# A nanobody against a bacterial HTH domain

The target is a bacterial helix-turn-helix (HTH) domain. The site addressed here spans the end of a helix, the short strand after it and nearby loops.

Target sequence: MSANERRAEIMRIMVARRQENMQVLASELGVSDRTIRNDIVALTAEYPLETYRGNGGGVRIAEWYHPHKNIMSQEQISVLEQLMEKADDAQKKVLDQMLREYGSNKYRPAV

Starting nanobody (VHH) sequence: QLQLVESGGGLVQPGGSLRLSCEASGFIKEILPSGWYRQAPGKQRELVAYIPRGGRTLYADSVKGRFTISRDNAKNTVYLQMNSLRPEDTAIYYCATIGLDDESDLTAKFYWGKGTPVTVSS

Predicted structure:
């Protein structure tokens, strides 16, 4: 995976998850913590990412940065909400991320 | 070390214009992504406009077509031109820039100015 491809994947993860540990990113992408930190520094030129210390460090994306907000129809949102009711914990996590990123402003998961 | 100083705020009538400036000083080696934010009493701080190093600007929906963010790299200054001002634009306006912590080249953080008040009132 090239550095450009890896940085694009980091942005997809950050837009969906909003916050993540450096070690988790490094493990999922198969690179060192140093490589992820260098990637984050490079990405801050264009995207509003902030790092923080503690528990091995972390990355968060500005709360206002939602490049895909309000892209789903009400029908699509309703179907995902119905599937959420039957989903297991792992499925609920991903469905919640989809609703937060692509859904209407009315959907707000618990803090 | 990185310090941001806003200026240009004040009292203006509805329909008027103001130009805010944010001058950066300290350890500035390169063009820094910057933005303007505002906070009205009793409300959360919100983005007004953002200008990344590549220059493709972003605006809050409430200000599109009325406000323009720009940057003068020679002066390390970011501007916000505010036209057709409305009473709901009344707030303290803050400049923010993403910078690197000198103690760690791998720490990216927002640095904030103290704010400049803008009041839009008859």
């Amino acid at each position: 995976m090239s550095a450009n491809e890896r940085r694009a994947e980091i942005m997809r993860i950050m837009v969906a998850r909003r916050q993540e540990n450096m070690q988790v990113l490094a493990s999922e992408l198969g690179v060192s913590d140093r490589t992820i930190r260098n990637d984050i520094v490079a990405l801050t030129a264009e995207y509003p990412l902030e790092t923080y210390r503690g528990n091995g460090g972390g990355v968060r994306i500005a709360e206002w940065y939602h490049p895909h907000k309000n892209i789903m129809s009400q029908e699509q949102i309703s179907v995902l909400e119905q599937l959420m009711e039957k989903a297991d914990d792992a499925q609920k996590k991903v469905l919640d991320q989809m609703l937060r990123e692509y859904g209407s402003n009315k959907y707000r998961p618990a803090v | 070390q990185l310090q941001l100083v806003e200026s240009g705020g004040g009292l203006v009538q509805p329909g008027g214009s103001l130009r805010l400036s944010c001058e950066a000083s300290g350890f500035i080696k390169e063009i820094l992504p910057s933005g303007w934010y505002r906070q009205a009493p009793g409300k959360q701080r919100e983005l007004v406009a953002y200008i990344p190093r590549g220059g493709r600007t972003l605006y809050a929906d409430s200000v599109k077509g009325r406000f323009t963010i720009s940057r003068d790299n020679a002066k390390n200054t970011v501007y916000l031109q505010m036209n057709s001002l409305r009473p709901e634009d009344t707030a303290i306006y803050y400049c923010a820039t993403i910078g690197l912590d000198d103690e760690s080249d791998l720490t990216a953080k927002f640095y904030w100015g103290k704010g400049t008040p803008v009041t839009v009132s008859s």

The structures and binding outcomes here are all predictions, with no measurements behind them. Numbering is sequential along each chain and follows no antibody scheme.

At the start, the binder's CDR2 lies across target residues Ala45, Glu46, Pro48, Trp64 and Tyr65, and its framework residues Tyr37 and Leu47 also meet Trp64. CDR1 touches the helix end, while CDR3 covers the helix and strand. Each mutant is made from and compared with the baseline, the best design so far.

## The helix end and the adjoining strand

Is the mutant with Y50S and L58K worth pursuing for binding? No, it is predicted to bind far worse. In the baseline's CDR2, Tyr50 rests against the target's Pro48 and Trp64, and Leu58 against its Tyr65. The mutant cannot be placed reliably, so its contacts are unknown. A small polar group and a charged one probably suit these rings poorly, but neither substitution can be blamed alone.

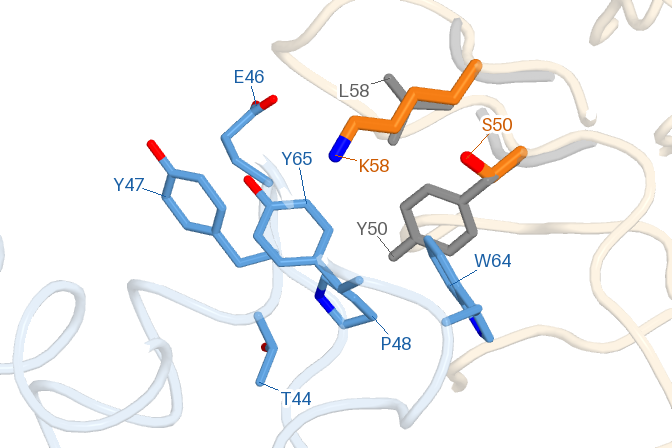
Y50S and L58K, laid onto the baseline's pose near Pro48, Trp64 and Tyr65, with old side chains gray, new ones orange and target residues blue. In every panel, a dashed line is a polar contact in that particular model; the text goes by what most predictions agree on, which may be fewer bonds.

Does P33G make this nanobody a weaker binder of the target? Yes, much weaker in the prediction. Binder Pro33, in CDR1, touches target Ala45, and with glycine no dependable arrangement emerges. Exchanging the most constrained residue for the most flexible may loosen the loop.

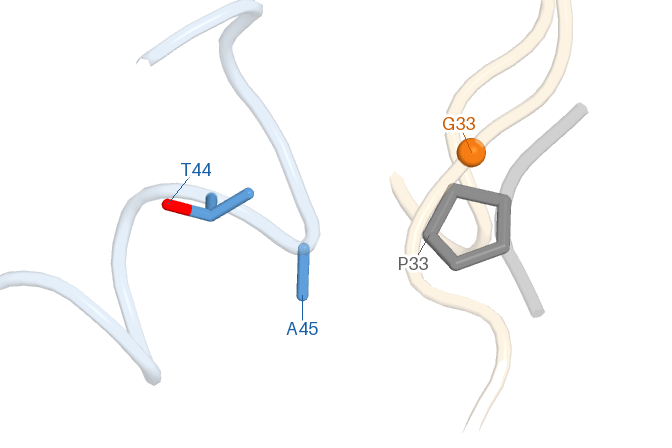
P33G beside target Thr44 and Ala45.

How is the thermodynamic favorability of binding affected by I98A? It is computed to fall sharply. Ile98, in the binder's CDR3, sits against target Thr44 and Pro48. The alanine mutant's position is uncertain, but a lone methyl group is probably too small to fill that space.

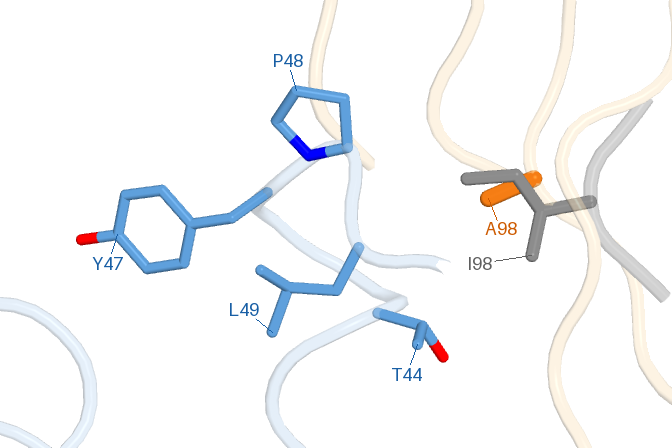
I98A near target Thr44, Tyr47, Pro48 and Leu49.

What do L106A and F110Y together do to binding? They are predicted to weaken it greatly. In the baseline's CDR3, Leu106 only grazes the target helix and Thr51, while Phe110 lies against target Pro48 and Glu50, with a backbone hydrogen bond to the latter. The mutant has no trustworthy fit. The shorter side chain, the added hydroxyl or both could be responsible.

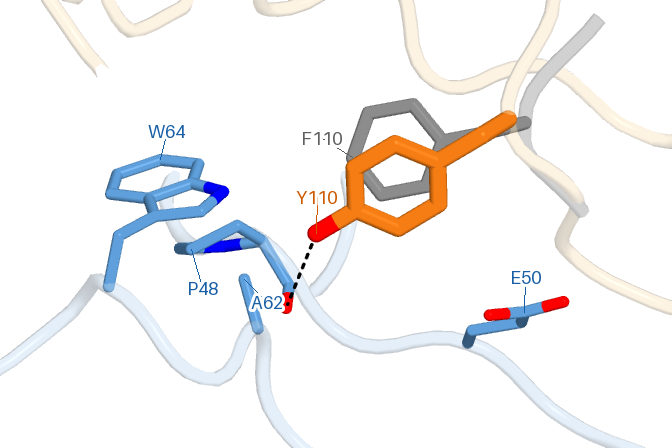
F110Y among target Pro48, Glu50, Ala62 and Trp64.

Is the Y50V mutant worth pursuing? No, its modelled binding is far poorer. Valine keeps binder position 50 hydrophobic, yet the complex is left ill defined. Its short, branched side chain probably cannot span target Pro48 and Trp64 as the tyrosine ring does.

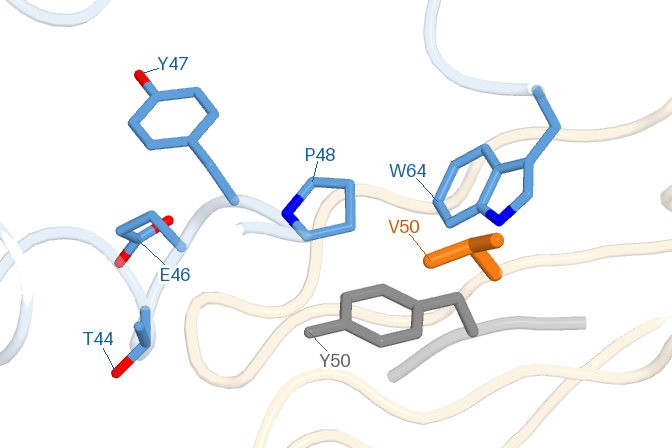
Y50V facing target Pro48 and Trp64.

Does A108L make the nanobody a weaker binder? Yes, it is expected to be far weaker. Binder Ala108, in CDR3, hydrogen bonds to target Thr51, main chain to main chain. With leucine, no convincing placement is found. Such pairing needs the chains close together, and a bulky side chain may hold them apart.

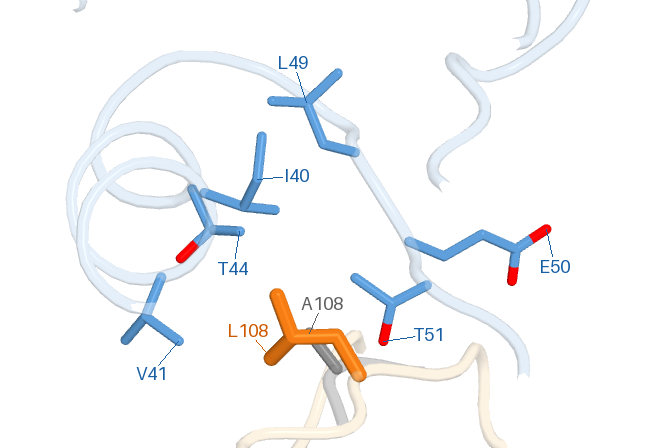
A108L near target Val41, Thr44, Leu49 and Thr51.

How does I98W affect the favorability of binding? It drops steeply in the prediction, and the binder's position becomes uncertain. Tryptophan may be too large for the space that binder Ile98 occupies against target Thr44 and Pro48. Taken with alanine, this suggests a narrow range of acceptable sizes.

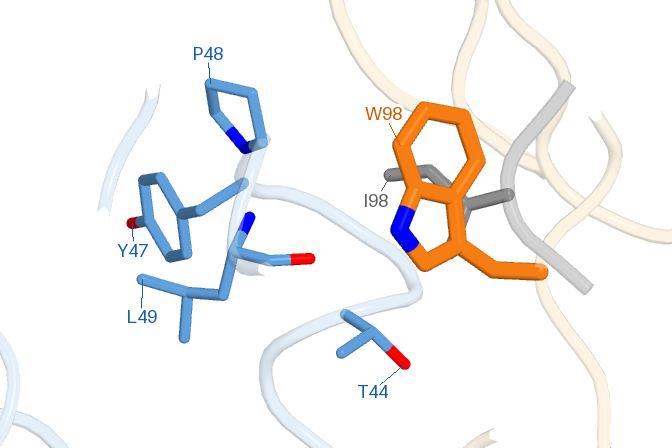
I98W beside target Thr44, Tyr47, Pro48 and Leu49.

What does Y50L do to binding? It greatly weakens predicted binding, leaving no reliable contacts to inspect. Leucine reaches farther than valine but lacks the flat face that binder Tyr50 offers target Pro48 and Trp64. Hydrophobic bulk alone seems insufficient here.

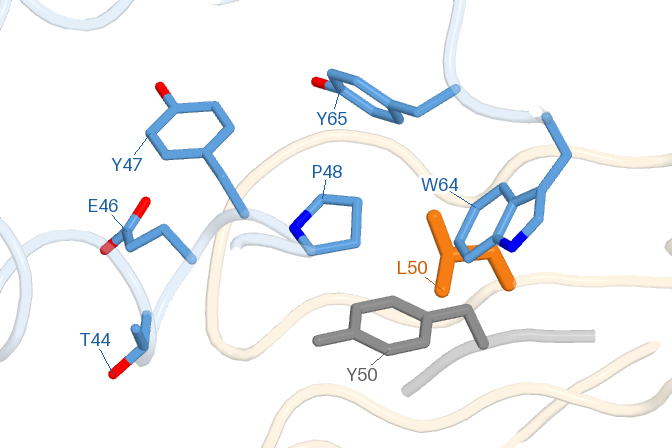
Y50L near target Pro48, Trp64 and Tyr65.

Is P33N worth pursuing for binding? No, this mutant is computed to bind far worse. It has no settled position, so the fate of the contact with target Ala45 is unknown. Asparagine supplies a side chain where glycine does not, yet fares similarly, suggesting that the binder depends on proline's ring.

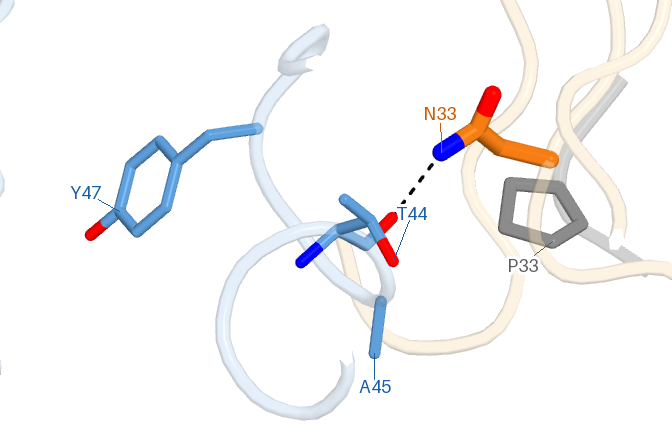
P33N beside target Thr44, Ala45 and Tyr47.

Does I98L make the nanobody a weaker binder? No, it is predicted to be a stronger one, and this mutant becomes the baseline. Binder Leu98 keeps the contact with target Thr44 but gives up Pro48. Elsewhere, binder Gly54 trades its backbone hydrogen bond to target Glu46 for one with the Ala45 main chain, binder Leu58 reaches target Trp64, and binder Pro33 leaves Ala45. Leucine has isoleucine's size but branches farther out, which may let the surfaces settle together more comfortably.

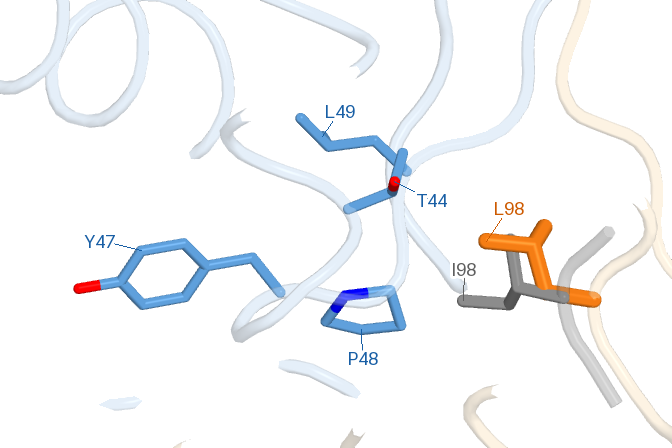
I98L next to target Thr44, Tyr47, Pro48 and Leu49.

## CDR1 and CDR2 around target Ala45 and Pro48

How is the favorability of binding affected by P33T with Y50I? It is computed to fall a long way. In the baseline, binder Pro33 only brushes target Thr44, while Tyr50 still lies against target Pro48 and Trp64. The mutant cannot be positioned with confidence. Both sites are sensitive to other substitutions, so either could account for the loss.

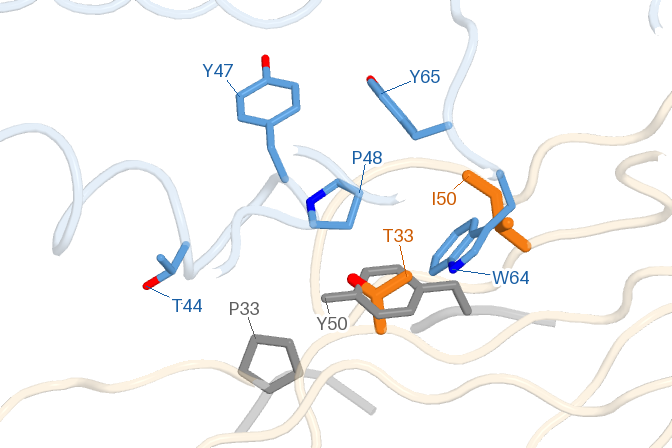
Y50I and P33T near target Thr44, Pro48 and Trp64.

What does G54T do to binding? It strengthens predicted binding, and joins I98L in the baseline. Thr54, in the binder's CDR2, makes the same main-chain hydrogen bond with target Ala45 as glycine, so the contacts do not explain the gain. Threonine may steady the loop by limiting its flexibility.

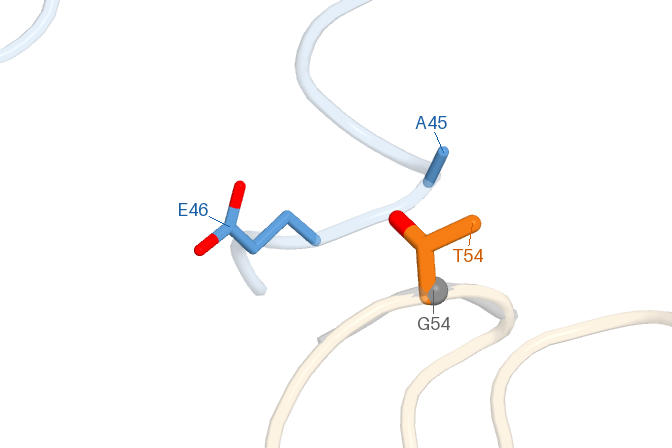
G54T beside target Ala45 and Glu46.

Is the Y50F mutant worth pursuing? No, it is predicted to bind worse, though the loss is milder than with nonaromatic replacements. Binder Phe50 still meets target Pro48 and Trp64. However, binder Thr54 shifts its hydrogen bonding from target Ala45 to Glu46, binder Leu58 loses Trp64, and binder Pro33 regains Ala45. The ring appears to do much of the work, while tyrosine's hydroxyl may help seat CDR2, despite having no evident hydrogen-bond partner on the target.

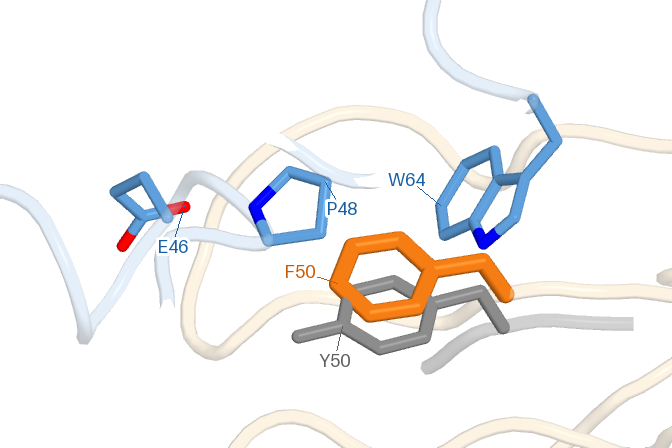
Y50F among target Glu46, Pro48 and Trp64.

## CDR3 along the helix, and the edges of the site

Do L98P and L106S make the nanobody a weaker binder? Yes, far weaker in the model. Binder Pro98 still touches target Thr44, while position 106 exchanges leucine's contacts with target Arg37 and Val41 for a serine hydrogen bond to target Arg34. The whole binder shifts. Its Tyr37 loses the hydrogen bond to target Trp64, its Tyr50 leaves that ring, and its Thr54 loses the bond to target Ala45. New contacts from binder Pro33 and Leu47 apparently do not compensate.

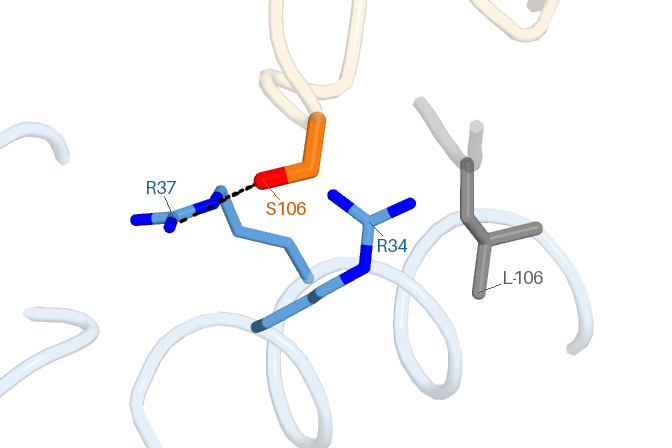
L106S near target Arg34 and Arg37, with the old binder laid onto the new pose.

How does L106S alone affect the favorability of binding? It is essentially unaffected in the prediction, and the baseline stays. Binder Ser106 only skims target Val41 and Thr51, giving up leucine's closer fit against Arg37 and Val41, while binder Asp61 gains a salt bridge with target Lys69. This points to L98P, alone or in combination, as the source of the previous loss, perhaps because proline distorts the base of CDR3.

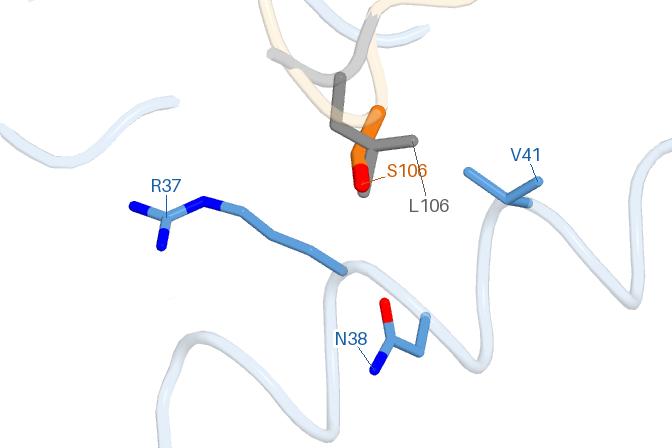
L106S beside target Arg37, Asn38 and Val41.

What do D105T and L106K do to binding? Nothing notable: predicted binding holds steady, and neither is kept. Binder Thr105, like the aspartate it replaces, hardly reaches target Arg37. Binder Lys106 retains target Val41 but loses Arg37, and the salt bridge from binder Asp61 to target Lys69 appears again. This stretch of CDR3 seems to accept varied chemistry.

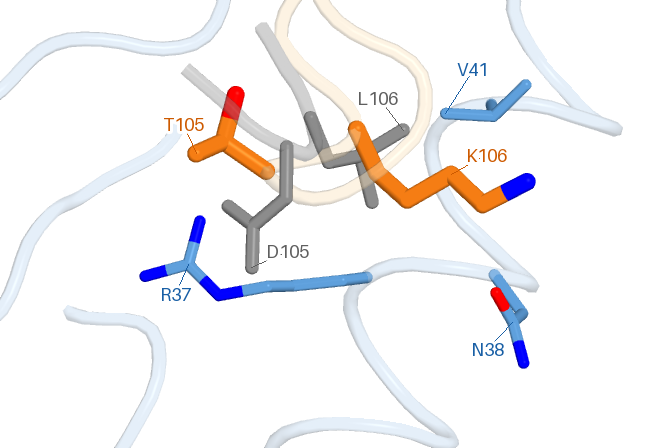
L106K and D105T near target Arg37, Asn38 and Val41.

Is the mutant with L58Y and D105E worth pursuing? Yes, it is predicted to bind better, and both substitutions are kept. Binder Tyr58 rests against target Trp64 but drops leucine's contact with Tyr65. Binder Glu105, one carbon longer than aspartate, forms a salt bridge with target Arg53, while binder Leu106 loses target Val41. The aromatic pairing, the charge pairing or both may supply the gain, since neither substitution is tested alone.

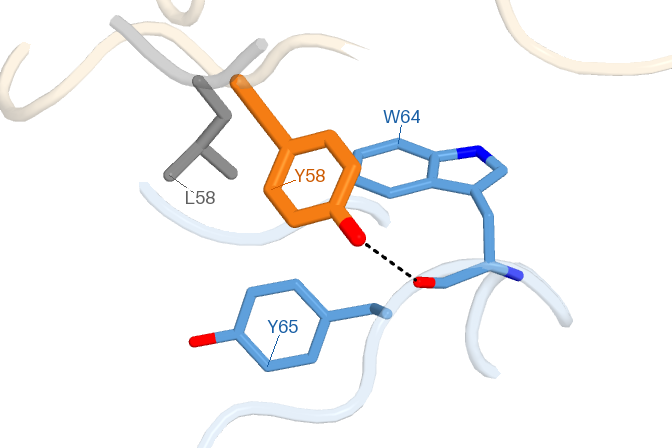
L58Y beside target Trp64 and Tyr65.

## The whole interface

The best design overall carries G54T, L58Y, I98L and D105E, and is predicted to bind far better than the start, with a confidently modelled interface.

Its sequence: QLQLVESGGGLVQPGGSLRLSCEASGFIKEILPSGWYRQAPGKQRELVAYIPRTGRTYYADSVKGRFTISRDNAKNTVYLQMNSLRPEDTAIYYCATLGLDDESELTAKFYWGKGTPVTVSS

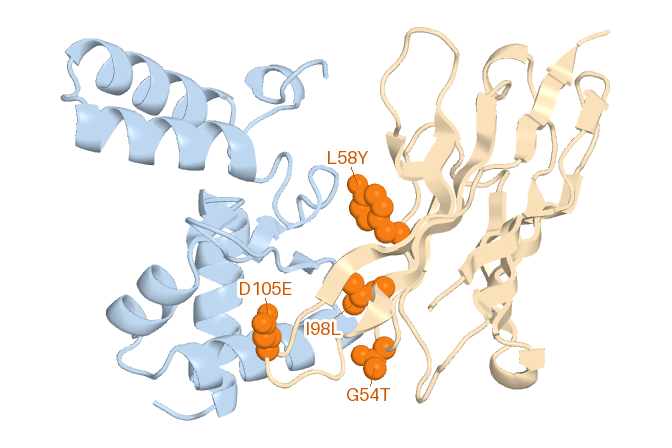
The final complex, with the target pale blue, the binder pale orange and side chains that differ from the start as orange spheres.

The predictions favor a binder that surrounds target Trp64, using a hydrogen bond from its Tyr37 and nonpolar contact from its Leu47, Tyr50 and Tyr58. Binder position 50 also covers target Pro48 and needs an aromatic ring, preferably tyrosine. Position 98 favors a medium aliphatic side chain against target Thr44, with leucine the best of those tried.

Main-chain hydrogen bonds join binder Arg53 and Thr54 to target Ala45, and binder Ala108 and Phe110 to target Thr51 and Glu50. Threonine is favored over glycine at 54, and alanine over leucine at 108. Binder position 106 tolerates polar replacements, and Glu105 facing target Arg53 is favored in company with Tyr58.

The predictions argue against replacing the binder's Pro33, removing the ring at 50, putting a tiny, very bulky or backbone-constraining residue at 98, and crowding the target strand at binder position 108.